# Fitting a nanobody to a ferredoxin surface

The site on this ferredoxin from a Planctomycetota bacterium offers a binder few large side chains to grip. Its short helices and loops are rich in glycine, alanine and other small residues, with acidic groups among them. A nanobody has to cover that surface without stranding polar groups, its own or the target's, away from water.

Target sequence: MNAHAGADAVAGWRVIASLAENPPMTISTAWIDEGCIGCGACATVCPQVFVLPMSDAEIAGSARADGLTGTNREQRSALHAHIVAECGDEIEEAAAGCPVDVIRLVA

Starting nanobody sequence: QVQLVESGGGLVRTGGSLRLSCAASGSISDIAITKWYRQAPGLQREWIATIVGDEIIGYASSVEGRFTGSRENEETVYLYLNNLEPEDTAVYYCEVVVRGRGRRYWGQGTQVTVSS

Predicted complex (target, then binder):
């Protein structure tokens, strides 16, 4: 959480993420809250994890331990370890880039 | 440490055009995502456009067809505002996500005022 001085746009989990001078967060799961506007940025940043099969973003079943595609909001299924190892930076970028901040990450 | 500076705002008549720029300084060398927002007095901040790499991914419906984003280089992004209306009057902000760890930066904004 070294948000830019004087422009620290601190929400709770953002504060934790801005301690990013620390080692990378090891993501265990991701989900998408209500409010996606269908912009597609997350899927462009990290297509292995984020897809838009209809109009709104979902987490690809191929990235999830339970194999289901969807928001993962209720299931909170873990992401596969190899996905996190290969794409962790991109997953964090996708969450940070969400214009409505509905992508949630937990270590 | 990173400085993010929006510029290009000003006073313009209805129907006019402006080009806003968003430039990073300091040690930022690779912007992954640029988001543009605006905030008019008394209103909540409104998302306008998102650029990933060199591609515009989307626009808010309120500006689609009138605003166009483009990336100049790894450190500078533009937003072209065309056919401006008084309702477009706001402070315009860019927010960038730096490649790697998803660090976010935003500047102080640039004022756009559209007169009738």
């Amino acid at each position: 959480m070294n948000a830019h001085a004087g422009a620290d746009a601190v929400a709770g989990w953002r504060v934790i993420a801005s301690l990013a001078e620390n080692p990378p967060m090891t993501i265990s799961t991701a989900w998408i809250d209500e409010g996606c506007i269908g912009c597609g940025a997350c899927a462009t940043v990290c297509p292995q994890v984020f897809v838009l099969p209809m109009s709104d973003a979902e987490i690809a079943g191929s990235a999830r331990a339970d194999g289901l595609t969807g928001t993962n909001r209720e299931q909170r299924s873990a992401l596969h370890a190899h996905i996190v190892a290969e794409c962790g930076d991109e997953i964090e970028e996708a969450a940070a880039g969400c214009p409505v901040d509905v992508i949630r990450l937990v270590a | 440490q990173v400085q993010l500076v929006e510029s290009g705002g000003g006073l313009v008549r209805t129907g006019g055009s402006l080009r806003l720029s968003c430039a990073a300084s300091g040690s930022i060398s690779d912007i992954a995502i640029t988001k543009w927002y605006r905030q008019a007095p008394g209103l909540q901040r409104e998302w306008i456009a998102t650029i990933v790499g060199d591609e515009i991914i989307g626009y808010a419906s309120s500006v689609e067809g009138r605003f166009t984003g483009s990336r100049e280089n790894e450190e500078t992004v533009y937003l072209y505002l065309n056919n401006l209306e008084p309702e477009d009057t706001a402070v315009y902000y860019c927010e960038v996500v730096v490649r790697g760890r998803g660090r976010r930066y935003w500047g102080q904004g640039t004022q756009v005022t559209v007169s009738s």

Residues are numbered sequentially along each chain, not by an antibody convention. Every structure and outcome here is a model's prediction, and none is a laboratory measurement.

At the start, CDR1 lies against target V45, G97 and P99, CDR2 covers target A41, T44 and V45, and CDR3 runs past target E93 and A96. Framework residues Y37 and W47 meet target P99. Each variant is made from the working design, the best so far, and compared with it.

## R104W

R104W, in CDR3, reduces predicted binding. The arginine hydrogen-bonds to the backbone of target A95 and A96 and forms a salt bridge with target D101. Tryptophan has neither the charge nor the same array of donors, which may explain the loss, though the model cannot place this variant reliably. R104 stays.

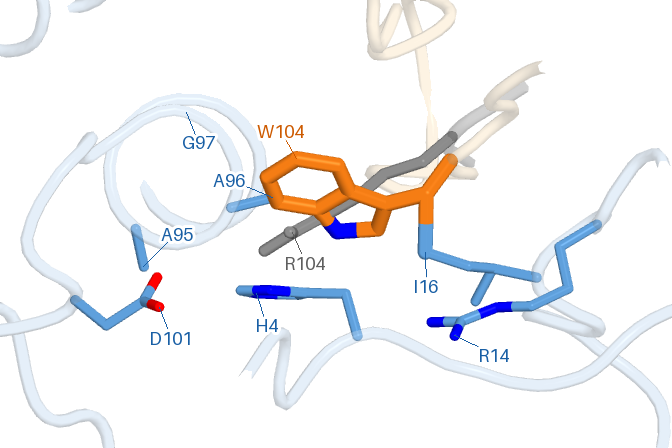
R104W near target A95, A96 and D101, with the old side chain in gray, the new one in orange and target residues in blue. In every panel, a dashed line is a polar contact in that particular model; a bond that most other predictions lack is treated as absent in the text.

## R103T

With R103T, predicted binding is essentially unchanged. This CDR3 arginine only grazes target A20 and E21, and threonine keeps a marginal contact with E21 as the binder moves a little. The charge seems to contribute little here, and the mutation is not adopted.

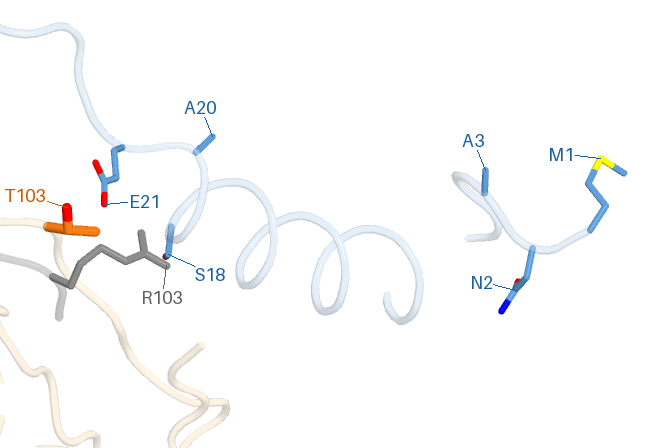
R103T with target S18, A20 and E21.

## V52A/G100E/Y105I

The V52A/G100E/Y105I variant scores below the working design. In CDR2, V52 covers target A41, T44 and V45, whereas alanine reaches only T44. In CDR3, G100E loses a backbone hydrogen bond to target E93 and brings a like charge near it, while Y105I gives up a faint contact with target H4. Lost packing and charge repulsion are both plausible causes, and none of the three is kept.

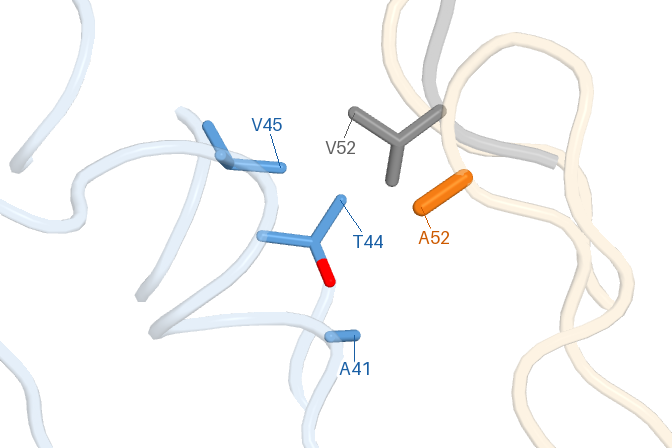
V52A with target A41, T44 and V45.

## K35L

K35L improves the modelled interface. The CDR1 lysine lies against target G97 and P99 and hydrogen-bonds to the backbone of target A96. Leucine gives up that bond but keeps the packing, while a small rearrangement takes binder I33 off target G97. Burying a charge against glycine and proline probably costs more than the hydrogen bond repays. L35 enters the working design.

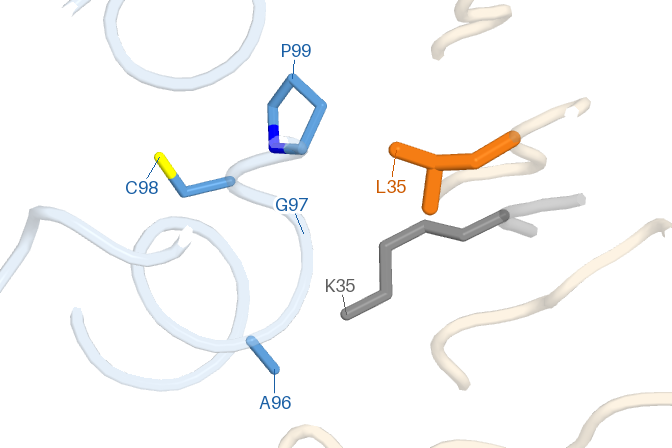
K35L with target A96, G97 and P99.

## G100L

G100L makes the nanobody less likely to bind, by the model. The CDR3 backbone loses its hydrogen bond to target E93, and leucine offers only glancing contacts with target D89 and E93. Glutamate at this position loses the same bond, so the loop may need glycine's conformational freedom or small size to make it. G100 is retained.

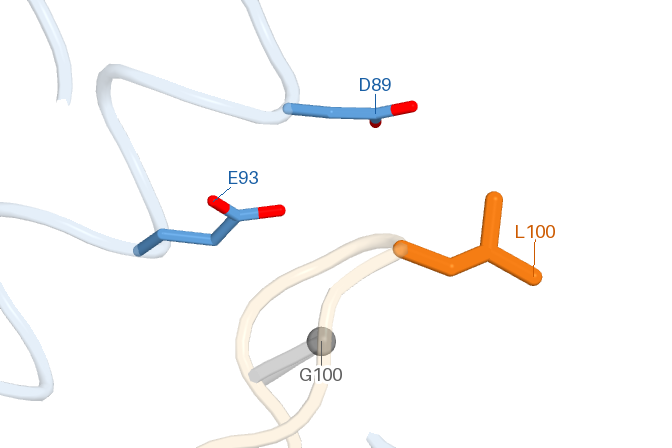
G100L with target D89 and E93.

## E55R/I56L/G58V

Together, E55R/I56L/G58V give a predicted gain. None of the original CDR2 residues holds a persistent contact. Now R55 rests on target T44 and hydrogen-bonds to its backbone, L56 covers target G40, A41 and T44, and V58 meets target C39.

The binder also resettles. I33 regains target G97, and Y37 and R104 pick up backbone hydrogen bonds at target P99 and C98, respectively. In exchange, V52, I57 and R104 lose packing against target V45, G40 and A96, in that order. Broader coverage by CDR2 is a reasonable explanation, though no single mutation can take the credit. All three carry forward.

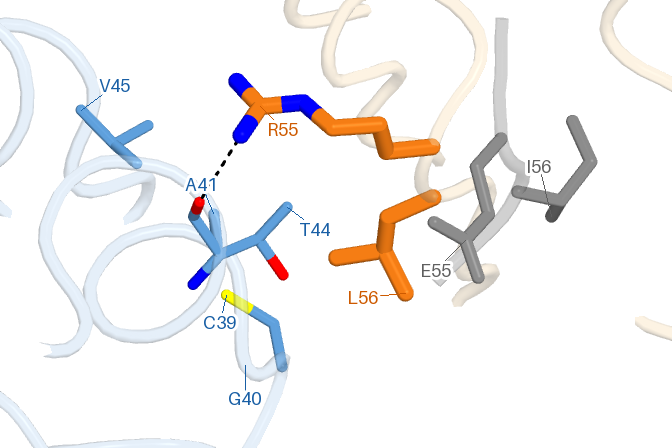
I56L and E55R with target G40, A41 and T44.

## L56A

Predicted binding falls with L56A. Leucine spans target G40, A41 and T44, while alanine scarcely reaches T44. Where the target's residues are this small, the binder apparently has to supply the nonpolar bulk. L56 stays, now with evidence that it matters in its own right.

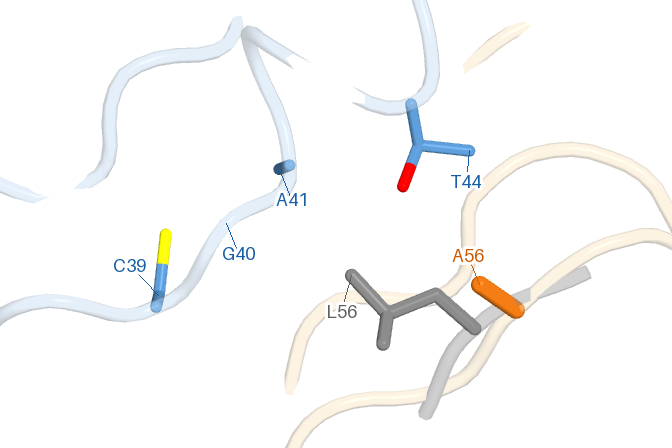
L56A with target G40, A41 and T44.

## I33F/R99Y/R103W

The modelled interface deteriorates sharply with I33F/R99Y/R103W. Beforehand, I33 in CDR1 sits against target V45 and G97, while R99 and R103 in CDR3 just brush target E93 and A96, respectively. The variant has no dependable placement, so its contacts cannot be read. Crowding by the rings, particularly at position 33, is one possibility. The set is discarded.

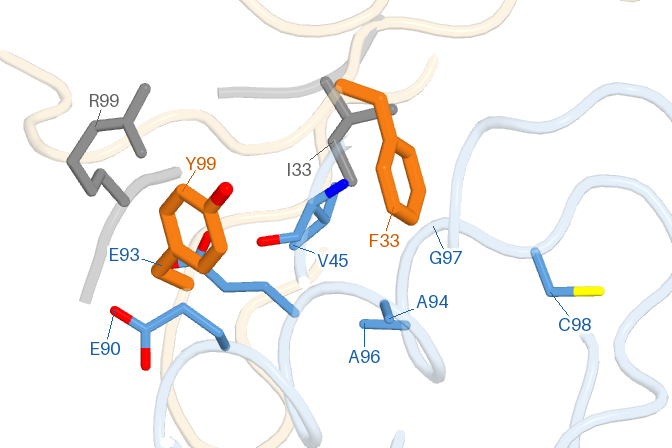
I33F and R99Y laid onto the earlier design's pose, near target V45, E93 and G97.

## E95I

E95I scores about level with the working design. The CDR3 glutamate has no lasting contact at this stage. Isoleucine reaches target W13, and binder R104 recovers its packing against target A96, but these additions bring no net predicted benefit. E95 remains.

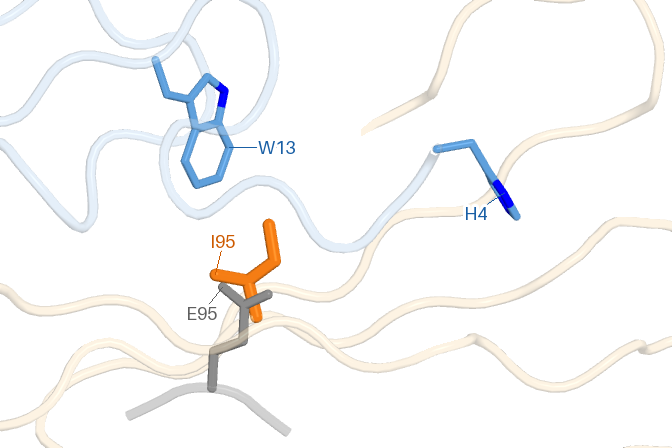
E95I with target H4 and W13.

## T50R

T50R brings a large predicted loss. The CDR2 threonine sits just within reach of target A41 and P99. With arginine, the nanobody docks in a different orientation, with the new side chain against target G40. The original arrangement probably has no room for a long, charged residue here, and T50 is kept.

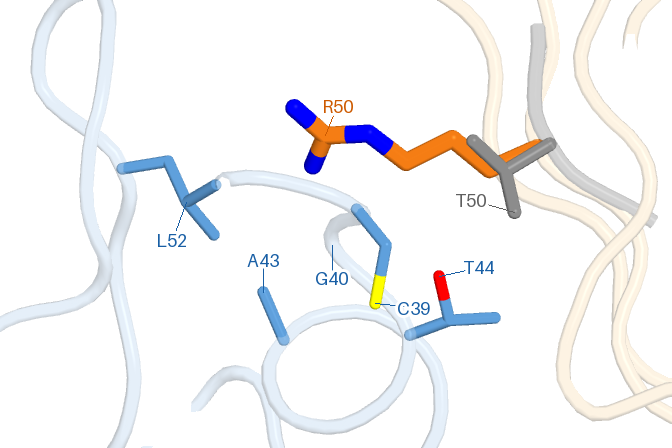
T50R with target C39, G40 and T44, the old binder laid onto the new pose.

## L56Y/R103Y

L56Y/R103Y scores far below the working design. The binding mode changes: Y56 lies against target V45 and E93, away from the G40, A41 and T44 patch that leucine covers. Y103 loses the arginine's light touch on target A96. Alongside L56A, this suggests that position 56 suits a medium-sized side chain, although Y103 may share the blame. Neither mutation is kept.

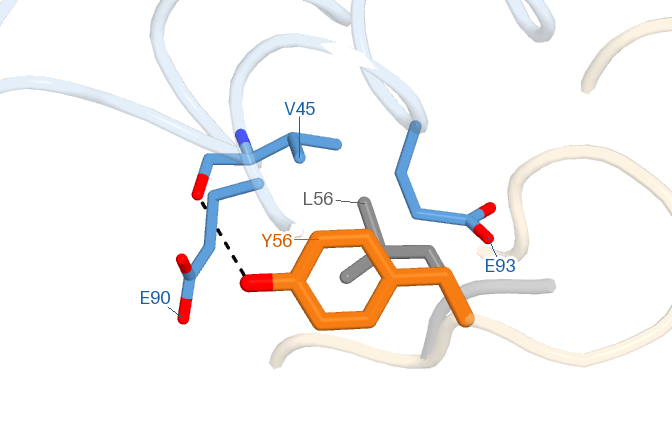
L56Y with target V45, E90 and E93, the old binder laid onto the new pose.

## I33L

With I33L, predicted binding is greatly reduced. Leucine contacts the same target V45 and G97, but the binder is displaced: Y37 loses its hydrogen bond to the backbone of target P99, and R55 loses both its bond and its packing at target T44. Isoleucine's branch next to the backbone may set how the whole nanobody seats, which would also fit the result with phenylalanine. I33 stays.

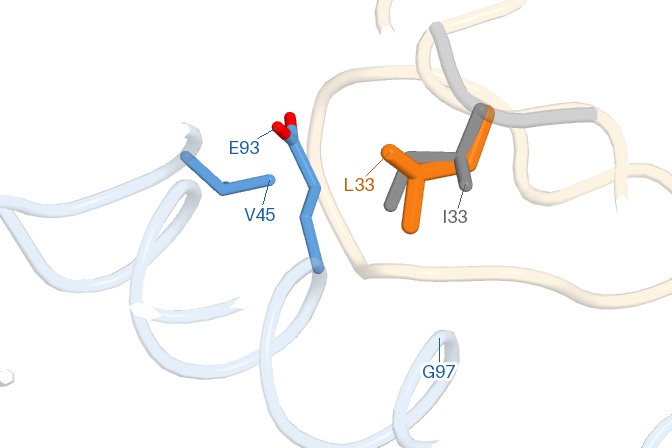
I33L with target V45, E93 and G97.

## A32L

A32L makes binding more likely, by the model. The CDR1 alanine hardly reaches target E93, while leucine lies against both E93 and target V45. It seems to extend the nonpolar surface beside binder I33 without disturbing the docking. L32 joins the working design.

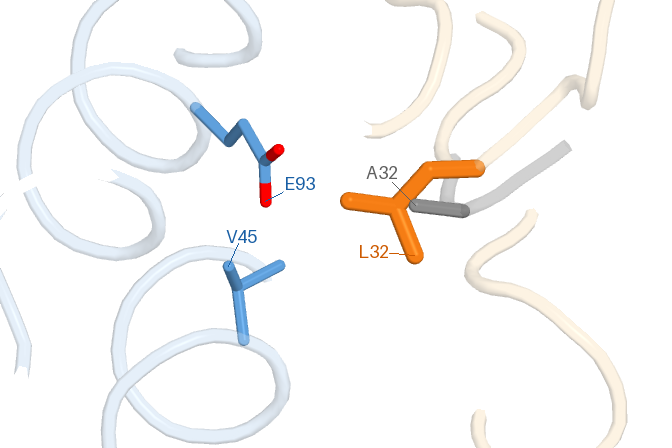
A32L with target V45 and E93.

## L32M

The modelled interface deteriorates with L32M. Methionine loses target V45 and only skims target E93, much like the original alanine. Hydrophobicity alone appears insufficient, and leucine's compact, branched end probably fills this space better than a flexible chain. L32 is retained.

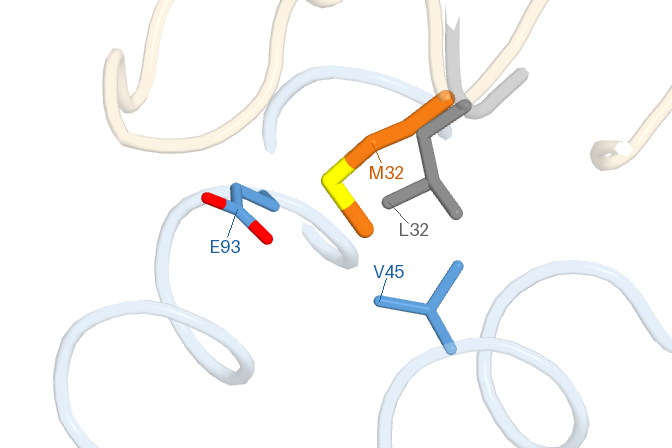
L32M with target V45 and E93.

## V58G/R101E/G102H

V58G/R101E/G102H is a predicted loss. In CDR3, H102 turns glycine's faint contacts into packing against target D89, E92 and E93 and a hydrogen bond to D89, while E101 loses the arginine's slight contact with target E93.

In CDR2, G58 all but releases target C39, R55 lets go of target T44, and L56 leaves target G40, although V52 and I57 gain target V45 and A41, respectively. The weakened CDR2 contacts may outweigh the new ones, and another acid near an acidic surface may also hurt. The working design is unchanged.

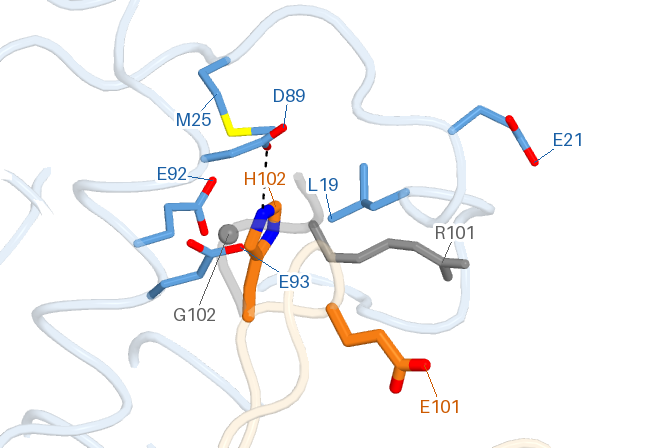
G102H and R101E with target E21, D89, E92 and E93.

## V98F/R103V

Predicted binding improves with V98F/R103V. Both CDR3 positions stay at the margin: F98, like the valine, only grazes target E93, and V103 keeps a light contact with target A96 while losing one with target V15. The binder shifts somewhat, but these contacts do not explain the gain, and neither mutation is tested alone. Both are carried forward.

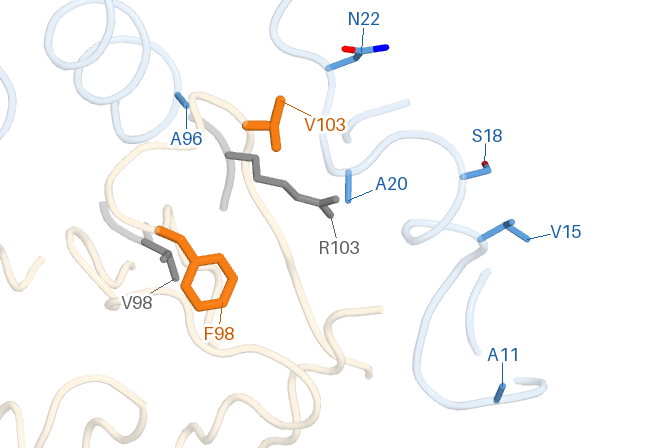
R103V and V98F with target V15, A20 and A96.

## L32Y/R101Y/R104H

L32Y/R101Y/R104H leaves the nanobody much less likely to bind, by the model. Y32 keeps target V45 and trades packing against target E93 for a hydrogen bond. Y101 loses the salt bridge that R101 now makes with target E21. H104 still bonds to the backbone of target A96, but loses the bond to target C98 and the salt bridge with target D101. Binder W106 also leaves target H4.

Removing the charge pairs is a likely cause, consistent with R104W, though the tyrosine at 32 could contribute. The set is dropped.

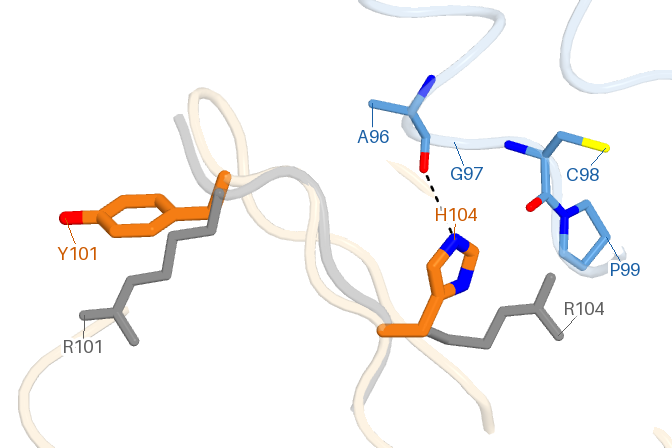
R104H and R101Y with target A96, C98 and P99 drawn, the old binder laid onto the new pose.

## The final design

The best design carries A32L/K35L/E55R/I56L/G58V/V98F/R103V. It scores far above the starting nanobody, and the model is confident in its interface.

Final sequence: QVQLVESGGGLVRTGGSLRLSCAASGSISDILITLWYRQAPGLQREWIATIVGDRLIVYASSVEGRFTGSRENEETVYLYLNNLEPEDTAVYYCEVVFRGRGVRYWGQGTQVTVSS

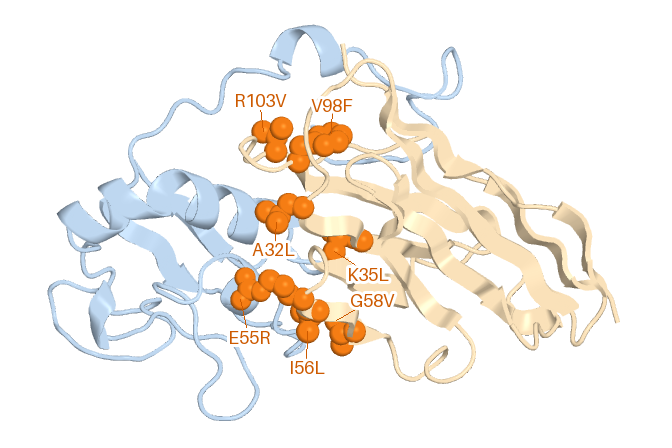
The final complex, with the target in pale blue, the binder in pale orange and the side chains that differ from the start as orange spheres.

## What this target wants from a binder

The predictions favor a nonpolar center of closely fitted aliphatic side chains. In CDR1, binder L32, I33 and L35 cover target V45, E93, G97 and P99, and shape matters as much as hydrophobicity. In CDR2, V52, L56 and V58 cover the target's C39 to T44 stretch, with L56 the best supported individually.

Around that center, the model favors polar groups with definite partners. Binder R104 pairs with target D101 and the nearby backbone, and G100 lets the CDR3 backbone bond to target E93. Less directly tested are the bonds from R55 and Y37 to the backbone of target T44 and P99, and the salt bridge from R101 to target E21. Binder W47 against target I37 and P99, and R45, E95 and W106 around target H4, extend the final interface.

The predictions argue against lysine at binder position 35, arginine at 50, alanine at 56, a side chain at 100 and replacement of R104. Even I33L and L32M are unfavorable, and aromatic rings at 32, 33 and 56 appear only in combinations that score far lower. An added contact is most promising when it leaves the existing ones in place.